Fitting a nanobody to a Corallococcus DUF2380 protein

A surface that mixes hydrocarbon with polar groups poses a problem of exchange: a binder must strip water from it, fill the space with side chains of matching shape, and give any buried polar group a new partner. Our target, a DUF2380 domain-containing protein from Corallococcus, offers such a surface, built from helices, a short stretch of strand and several loops. The binder is a nanobody. Every structure and effect described here is a computed prediction, judged at the interface, and none is a measurement.

Target sequence: MPSEVKRQKAMEEWAKRPKERHHIFPQAFKNHFDAKLIDIHQYVIAIDADLHRRIHRGAGGGPWNQDWQIFIDDQGQRGSREQHFDYASLMIQKYGLFGLTMTYWQQVDLAPIPVGD

Starting nanobody: QVQLVESGGGLVQAGGSLRLSCAASGRTYIILAMGWFRQAPGKERESVAAIKWVGGDTHYADSVKGRFTISRDNSKNTVYLQMNSLKPEDTAVYYCAAFTIEELVKGRGYAYWGQGTQVTVSS

Co-folded model of the target and the binder:
């Protein structure tokens, strides 16, 4: 019962928060991802607006883009499409993009705002 | 596409143990997490355990915490559910499920499911 109450409250709070569109594969590297046959526009999610701004805050498109740049510089030229998705999975975990409860309450993960932009 | 195949179910006495396996094949590189669910006759399907594909963080339903362990073998694209101290109320069909980047994008829950494996715990 306590976990269900916490889950319900978290769902209600998530639904009220402002959301922003986030490219899992950053637009700044679109040409690179095109060469790997990754259509970046198919991997856009709605995330909490405060989180989105934090992961892009600062130089070079913020920590999100900086981490992708490091991967691309180190391995991306020769890396397989699979390795790019493995890195995307790492990034999703590192920055908490599963939403509040994906691994606890998978039915409540990221109730998205429809992508309208 | 992702295909999931469960194995390891069966009949076991209360207090006993079983280990379930779930082998993933196909486009496994899109998997973000895998989970085990169960459905007893006349009940709704419920989450049992989940594991993140990268990093390996795990989560458990309260009813199985301390008794069940979910794990992953990175080299085999296989997830396991070790079930110890089994009780008659653990009797159910157990399903493996995968949550992928596609479901994250669509805002959906787990979309890839195995056929299920029966676990029966006798008193």
């Amino acid at each position: 019962m306590p976990s269900e109450v916490k889950r319900q409250k978290a769902m209600e709070e998530w639904a009220k928060r402002p959301k922003e569109r986030h490219h899992i594969f950053p637009q700044a590297f679109k040409n690179h991802f095109d060469a790997k046959l990754i259509d970046i526009h198919q991997y856009v999610i709605a995330i909490d607006a405060d989180l989105h701004r934090r992961i892009h805050r600062g130089a070079g498109g913020g920590p999100w883009n900086q981490d992708w740049q490091i991967f691309i510089d180190d391995q991306g030229q020769r890396g397989s499409r699979e390795q790019h998705f493995d890195y995307a999975s790492l990034m999703i975990q590192k920055y908490g993009l599963f939403g509040l409860t994906m691994t606890y309450w998978q039915q409540v993960d990221l109730a998205p705002i429809p992508v309208g932009d | 596409q992702v295909q999931l195949v469960e194995s390891g179910g069966g009949l076991v006495q209360a207090g006993g143990s079983l280990r379930l396996s779930c082998a993933a094949s196909g486009r496994t590189y899109i998997i973000l997490a895998m989970g085990w669910f169960r459905q007893a006759p006349g009940k709704e399907r419920e989450s049992v355990a989940a594991i993140k594909w990268v990093g390996g963080d795990t989560h458990y339903a309260d009813s199985v915490k301390g008794r069940f362990t979910i794990s992953r073998d990175n080299s085999k694209n296989t997830v396991y559910l070790q079930m110890n101290s089994l009780k008659p109320e653990d009797t159910a069909v157990y399903y493996c499920a995968a949550f992928t980047i596609e479901e994250l994008v669509k805002g959906r829950g787990y979309a890839y499911w195995g056929q299920g494996t029966q676990v029966t715990v006798s008193s």

Numbering runs sequentially along each chain, with no antibody scheme, and every change is in the nanobody. The starting design, our first lead, reaches the target with all three CDR loops.

1. I101T is predicted to weaken binding sharply. In the current lead, this CDR3 isoleucine lies among target I24, Y43, F85 and I92; with threonine, the nanobody cannot be placed reliably. Threonine keeps the branch but is shorter and carries a hydroxyl, probably a poor trade among such nonpolar neighbours.

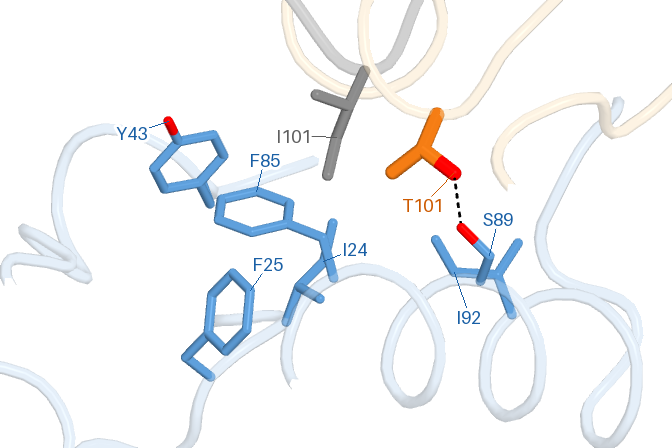
I101T near target I24, Y43, F85 and I92, with the old side chain in gray, the new one in orange and target residues in blue. Only one of the repeated predictions is pictured each time, with dashes for its possible hydrogen bonds; the description keeps to bonds found in a majority of the models.

2. L32F+K52M+V54I scores far below the current lead. L32 in CDR1 normally meets target S89, I92 and F98, while in CDR2, K52 lies against target Q93 and F98, and V54 against S89 and L90. The mutant yields no dependable complex. Crowding is plausible, but this mutant alone cannot tell us which change is responsible.

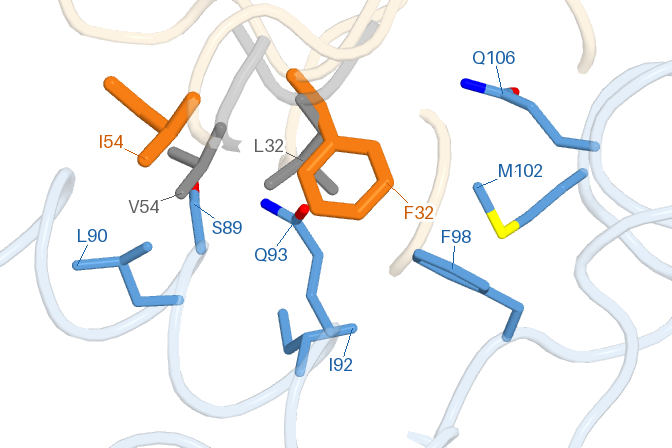
L32F and V54I near target S89, L90, I92, Q93 and F98.

3. L32Y+H59Q+K106R is expected to be a much weaker binder, and its placement is uncertain. Neither H59 in CDR2 nor K106 in CDR3 holds a lasting contact in the lead. Suspicion therefore falls on the tyrosine, which brings a ring and a hydroxyl to where leucine meets target I92 and F98.

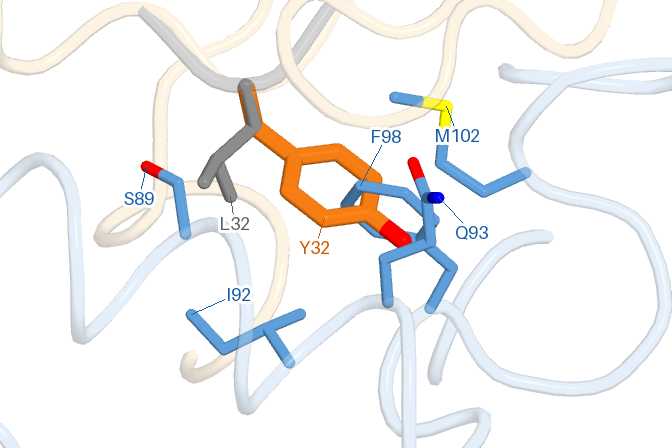
L32Y, laid onto the earlier design's pose, near target S89, I92 and F98.

4. With G56P+I101Y+V105N, the nanobody is predicted to bind far worse. No trustworthy arrangement emerges. Tyrosine may overfill the space at 101, asparagine puts an amide where V105 lies against target Y43 and I45, and proline restricts the CDR2 backbone. Any of these could contribute.

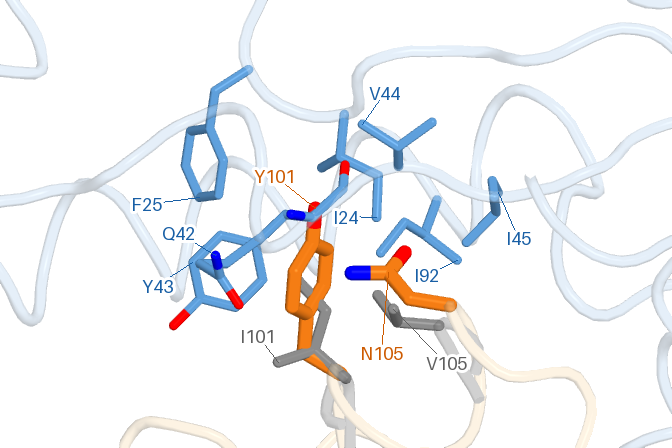
I101Y and V105N, laid onto the earlier design's pose, near target I24, Y43, I45 and I92.

5. L32W+G55R+Y110S also scores far below the lead, without a reliable docking geometry. Tryptophan is much bulkier than the leucine beside target I92 and F98. Arginine adds length and charge where G55 only grazes target Q93, and serine removes a CDR3 ring that has no regular target partner. Their effects cannot be separated.

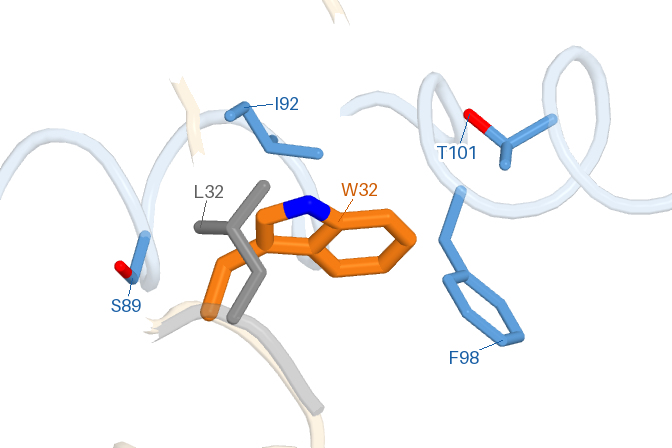
L32W near target S89, I92, F98 and T101.

6. L32F alone is predicted to weaken binding greatly. The model again finds no secure placement, so this change is enough to do the damage seen in mutant 2. Phenylalanine is hydrophobic, like leucine, which suggests a problem of shape: the space by target S89, I92 and F98 seems to exclude a rigid ring. The tyrosine and tryptophan mutants agree with that reading.

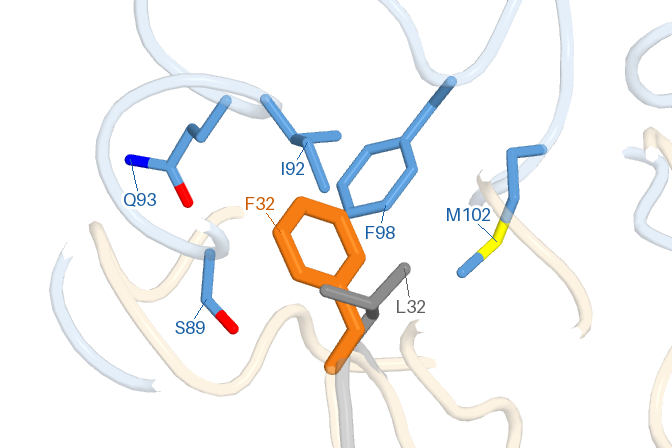
L32F, laid onto the earlier design's pose, near target S89, I92 and F98.

7. Y29H+I101W+L104E is expected to be a far weaker binder, with no credible bound position. In the lead, Y29 of CDR1 hydrogen-bonds to target R81 and rests against E82 and F85, while L104 of CDR3 covers target I45 and I92. The mutant shortens the first side chain, puts a charge on the second and greatly enlarges residue 101. Burying glutamate against hydrocarbon is generally costly, though its share here is unknown.

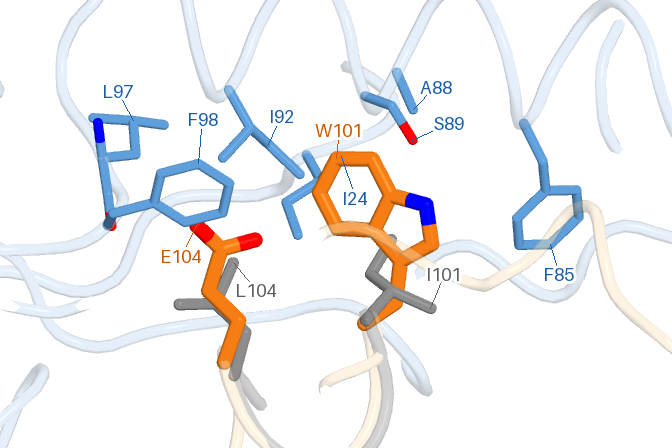
I101W and L104E, laid onto the earlier design's pose, near target I24, F85, I92 and F98.

8. G56Y scores about level with the current lead. The nanobody shifts, but neither glycine nor tyrosine at this CDR2 position engages the target consistently. The ring apparently has nothing to bury itself against, and we keep glycine.

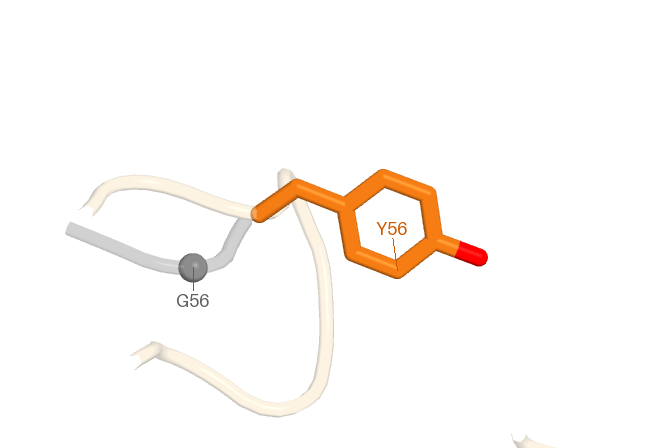
G56Y, with no target residue close enough to be drawn.

9. H59I is predicted to strengthen binding. Histidine has no lasting partner here, whereas isoleucine reaches target M102 and W105, whose thioether and indole suit an aliphatic neighbour. As the nanobody settles differently, its K52 also meets target M102, and its F99 meets target T101. The added nonpolar contact probably explains the gain, and this mutant becomes the current lead.

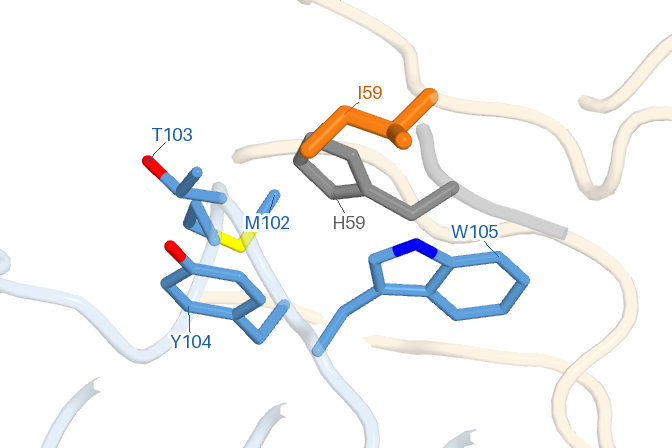
H59I near target M102, Y104 and W105.

10. F99N scores far below the new lead. The CDR3 phenylalanine lies against target F98 and T101, and without it the complex cannot be modelled with confidence. A small, polar amide is presumably poor cover for the target's aromatic ring.

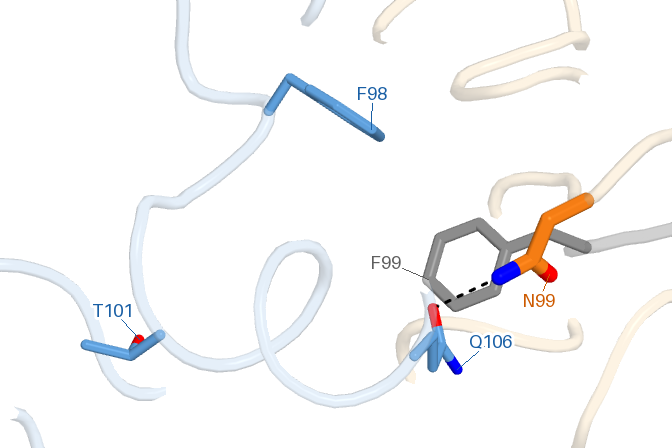
F99N near target F98, T101 and Q106.

11. I101V is predicted to bind worse than the lead. The nanobody moves, and valine keeps target Y43 but loses I24, F85 and I92. Removing just one carbon seems to leave the side chain short of its neighbours. Threonine, similar in size, did more harm in its own comparison, suggesting that both reach and nonpolar character matter.

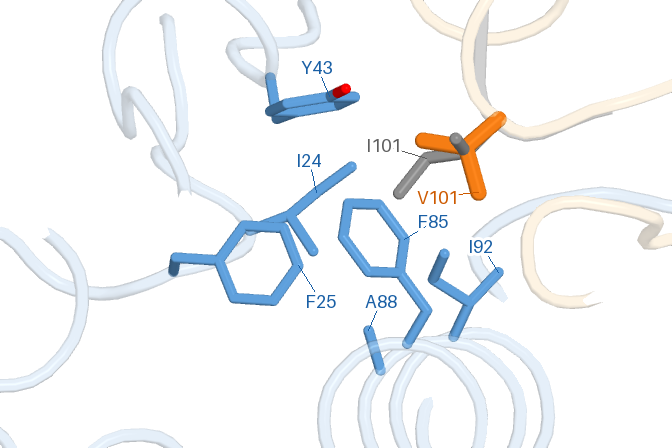
I101V near target I24, Y43, F85 and I92.

12. K52M leaves predicted binding about unchanged. Methionine keeps the lysine's contacts with target Q93 and F98, so the charge appears dispensable. In the shifted complex, however, nanobody residues 52 and 59 both lose target M102, and the backbone of V54 loses its hydrogen bond to target Q93. The lead keeps lysine.

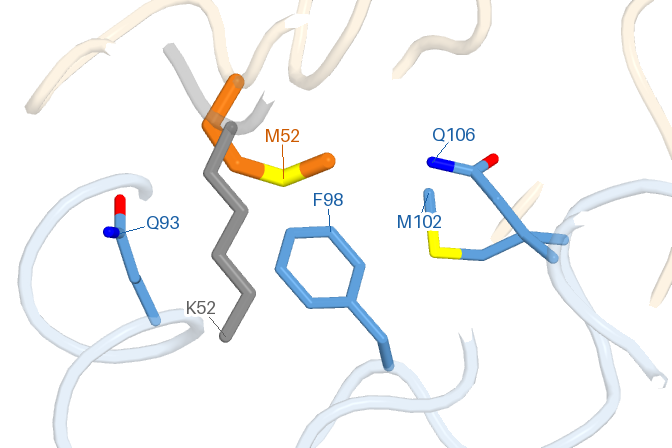
K52M near target Q93, F98 and M102.

13. A33L+K52M+G55S is expected to be a stronger binder. Serine hydrogen-bonds to target Q93, which glycine only brushed, and nanobody D57 bonds to the same amide. The nanobody repositions, so that V54 gives up its backbone bond to Q93 but gains target D86, while residues 52 and 59 again lose target M102. In CDR1, A33 skimmed target F98 and M102, and L33 has no consistent partner. Since K52M alone was neutral, the new bonds to Q93 are an attractive explanation, though serine is not tested separately. All three changes enter the current lead.

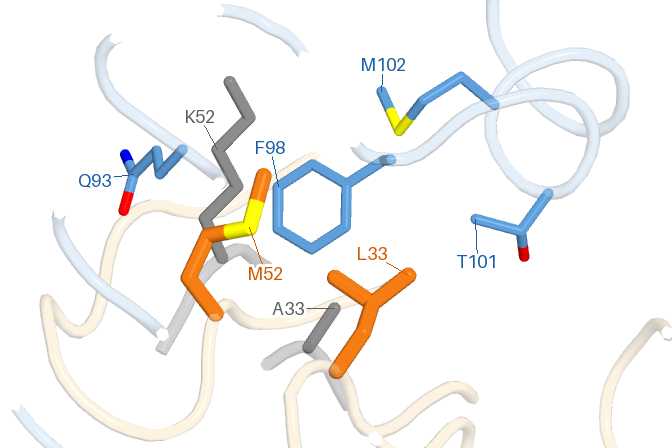
K52M and A33L near target Q93, F98, T101 and M102.

14. R108G scores about the same as that lead. The CDR3 arginine has no regular target contact, and glycine only just reaches target T101. Elsewhere, nanobody A61 meets target M1 and nanobody Y110 hydrogen-bonds to target W105. These additions bring no clear benefit, and the change is not kept.

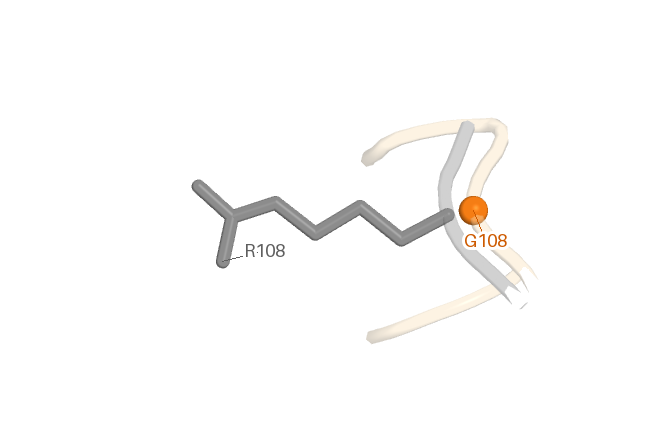
R108G, with no target residue near enough to be shown.

15. F99H is predicted to weaken binding severely. Histidine still touches target F98 and, as the nanobody shifts, adds M102, so the contacts alone do not explain the drop. As with asparagine, the likely cost is taking a polar side chain out of water and setting it against nonpolar ones.

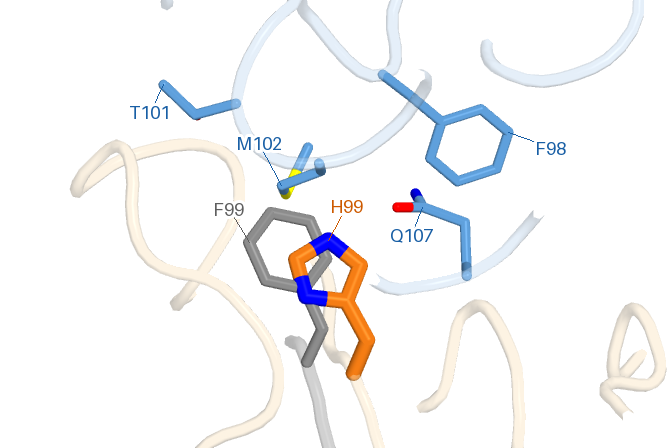
F99H near target F98, T101 and M102.

16. L104H scores far below the lead. In a shifted complex, histidine retains the leucine's partners, target I45, I92 and F98, and even hydrogen-bonds to the backbone of target L97. That bond apparently cannot repay the burial of a polar ring in a space suited to leucine.

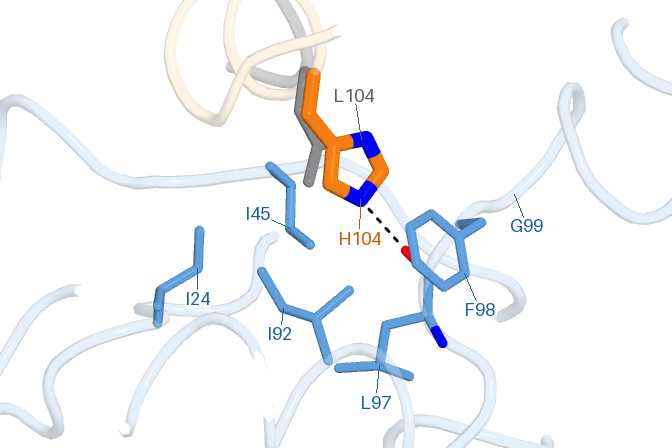
L104H near target I45, I92, L97 and F98.

17. F99L+E103D+R108G is predicted to bind better than the lead. Leucine keeps target F98 and adds T101, so position 99 evidently need not be aromatic. Residue 103 of CDR3 stays out of regular contact, and G108 just grazes target T101. Elsewhere, nanobody R27 gains a hydrogen bond to target Y43, Y29 gains contact with target R81 and L33 with target W105, while I101 loses target I24. R108G alone was neutral, making leucine a plausible source of the gain, but E103D or the combination may matter. All three changes are carried forward.

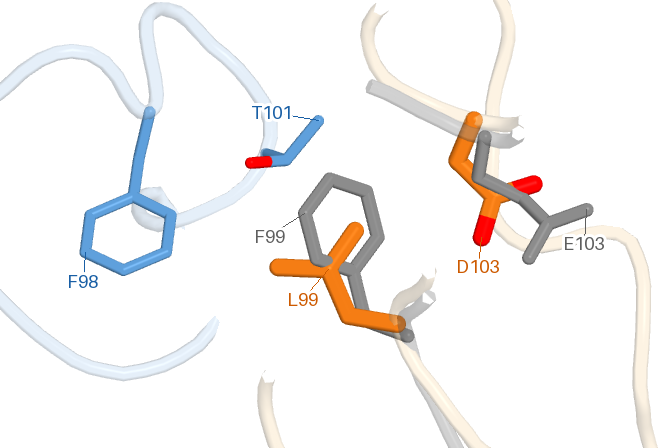
F99L and E103D near target F98 and T101.

18. L104W is expected to be a much weaker binder than the new lead. Tryptophan keeps target I45, I92 and F98 and trades T101 for I24 and L97, but the nanobody is displaced. Its L32 loses target I92, Y29 no longer lies against target R81, and R27 leaves target Y43 for the like charge of R81. New contacts from L33 to target F98 and V105 to target I45 do not compensate. The large ring probably wedges the interface out of register.

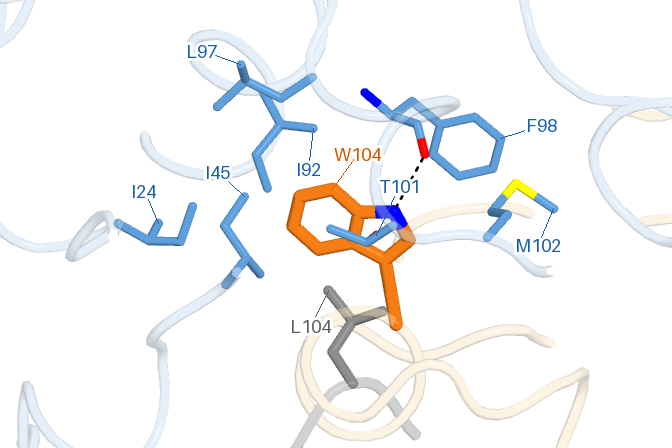
L104W, with the old binder laid onto the new pose, near target I24, I45, I92, L97 and F98.

19. L33F+V54I+S55G is predicted to bind far worse. Phenylalanine keeps target M102 but loses W105, and isoleucine keeps target L90 but loses D86 and S89. The hydrogen bonds from residues 55 and 57 to target Q93 disappear. Nanobody M52 also loses target M102, and Y29 its close fit against target R81, which R27 again approaches. Both the lost bonds and the added bulk could be responsible.

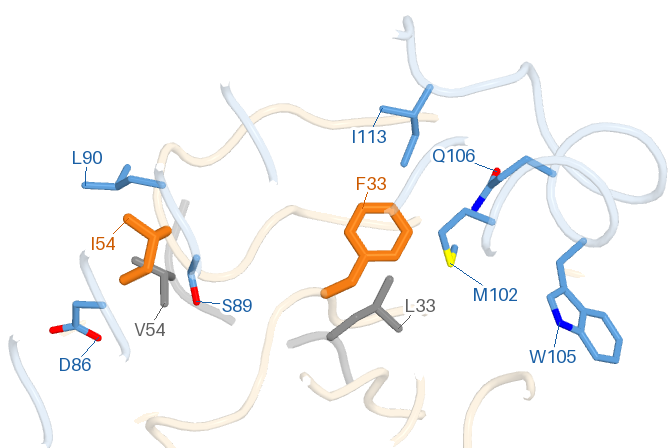
V54I and L33F near target D86, S89, L90, M102 and W105.

The best design overall is mutant 17, which carries A33L+K52M+G55S+H59I+F99L+E103D+R108G. It scores far above the starting nanobody, and its interface is modelled with confidence.

Final nanobody: QVQLVESGGGLVQAGGSLRLSCAASGRTYIILLMGWFRQAPGKERESVAAIMWVSGDTIYADSVKGRFTISRDNSKNTVYLQMNSLKPEDTAVYYCAALTIEDLVKGGGYAYWGQGTQVTVSS

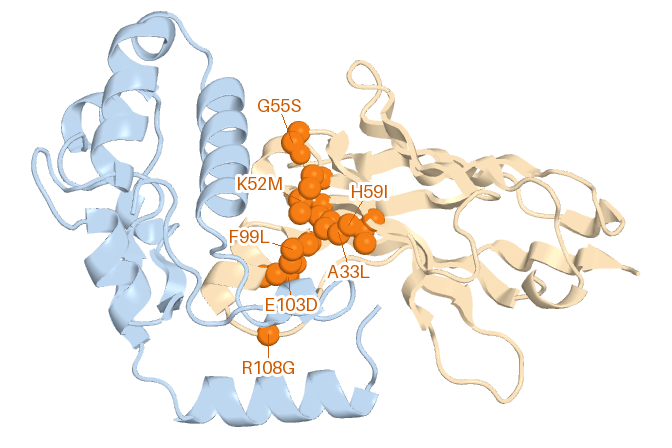
The whole final complex, with the target in pale blue, the nanobody in pale orange and side chains that differ from the start as orange spheres.

What does this target want from a binder? The predictions favor closely fitted aliphatic side chains over its nonpolar centre: leucine at nanobody position 32 against target I92 and F98, isoleucine at 101 against target Y43 and F85, and leucine at 104 against target I45, I92 and F98. Position 99, beside target F98, should stay nonpolar, with leucine or phenylalanine. Isoleucine at 59 extends the interface to target W105, which nanobody L33, F37, S47, A50 and Y110 also contact in the final model.

Polar groups appear most useful where they have polar partners: nanobody S55 and D57 with target Q93, Y29 with target R81, and R27 with target Y43, although none is tested alone. The predictions disfavor a ring at 32, a shorter side chain at 101, asparagine or histidine at 99, and histidine or tryptophan at 104. On this surface, they reward a matching shape and polarity more than extra bulk or extra contacts.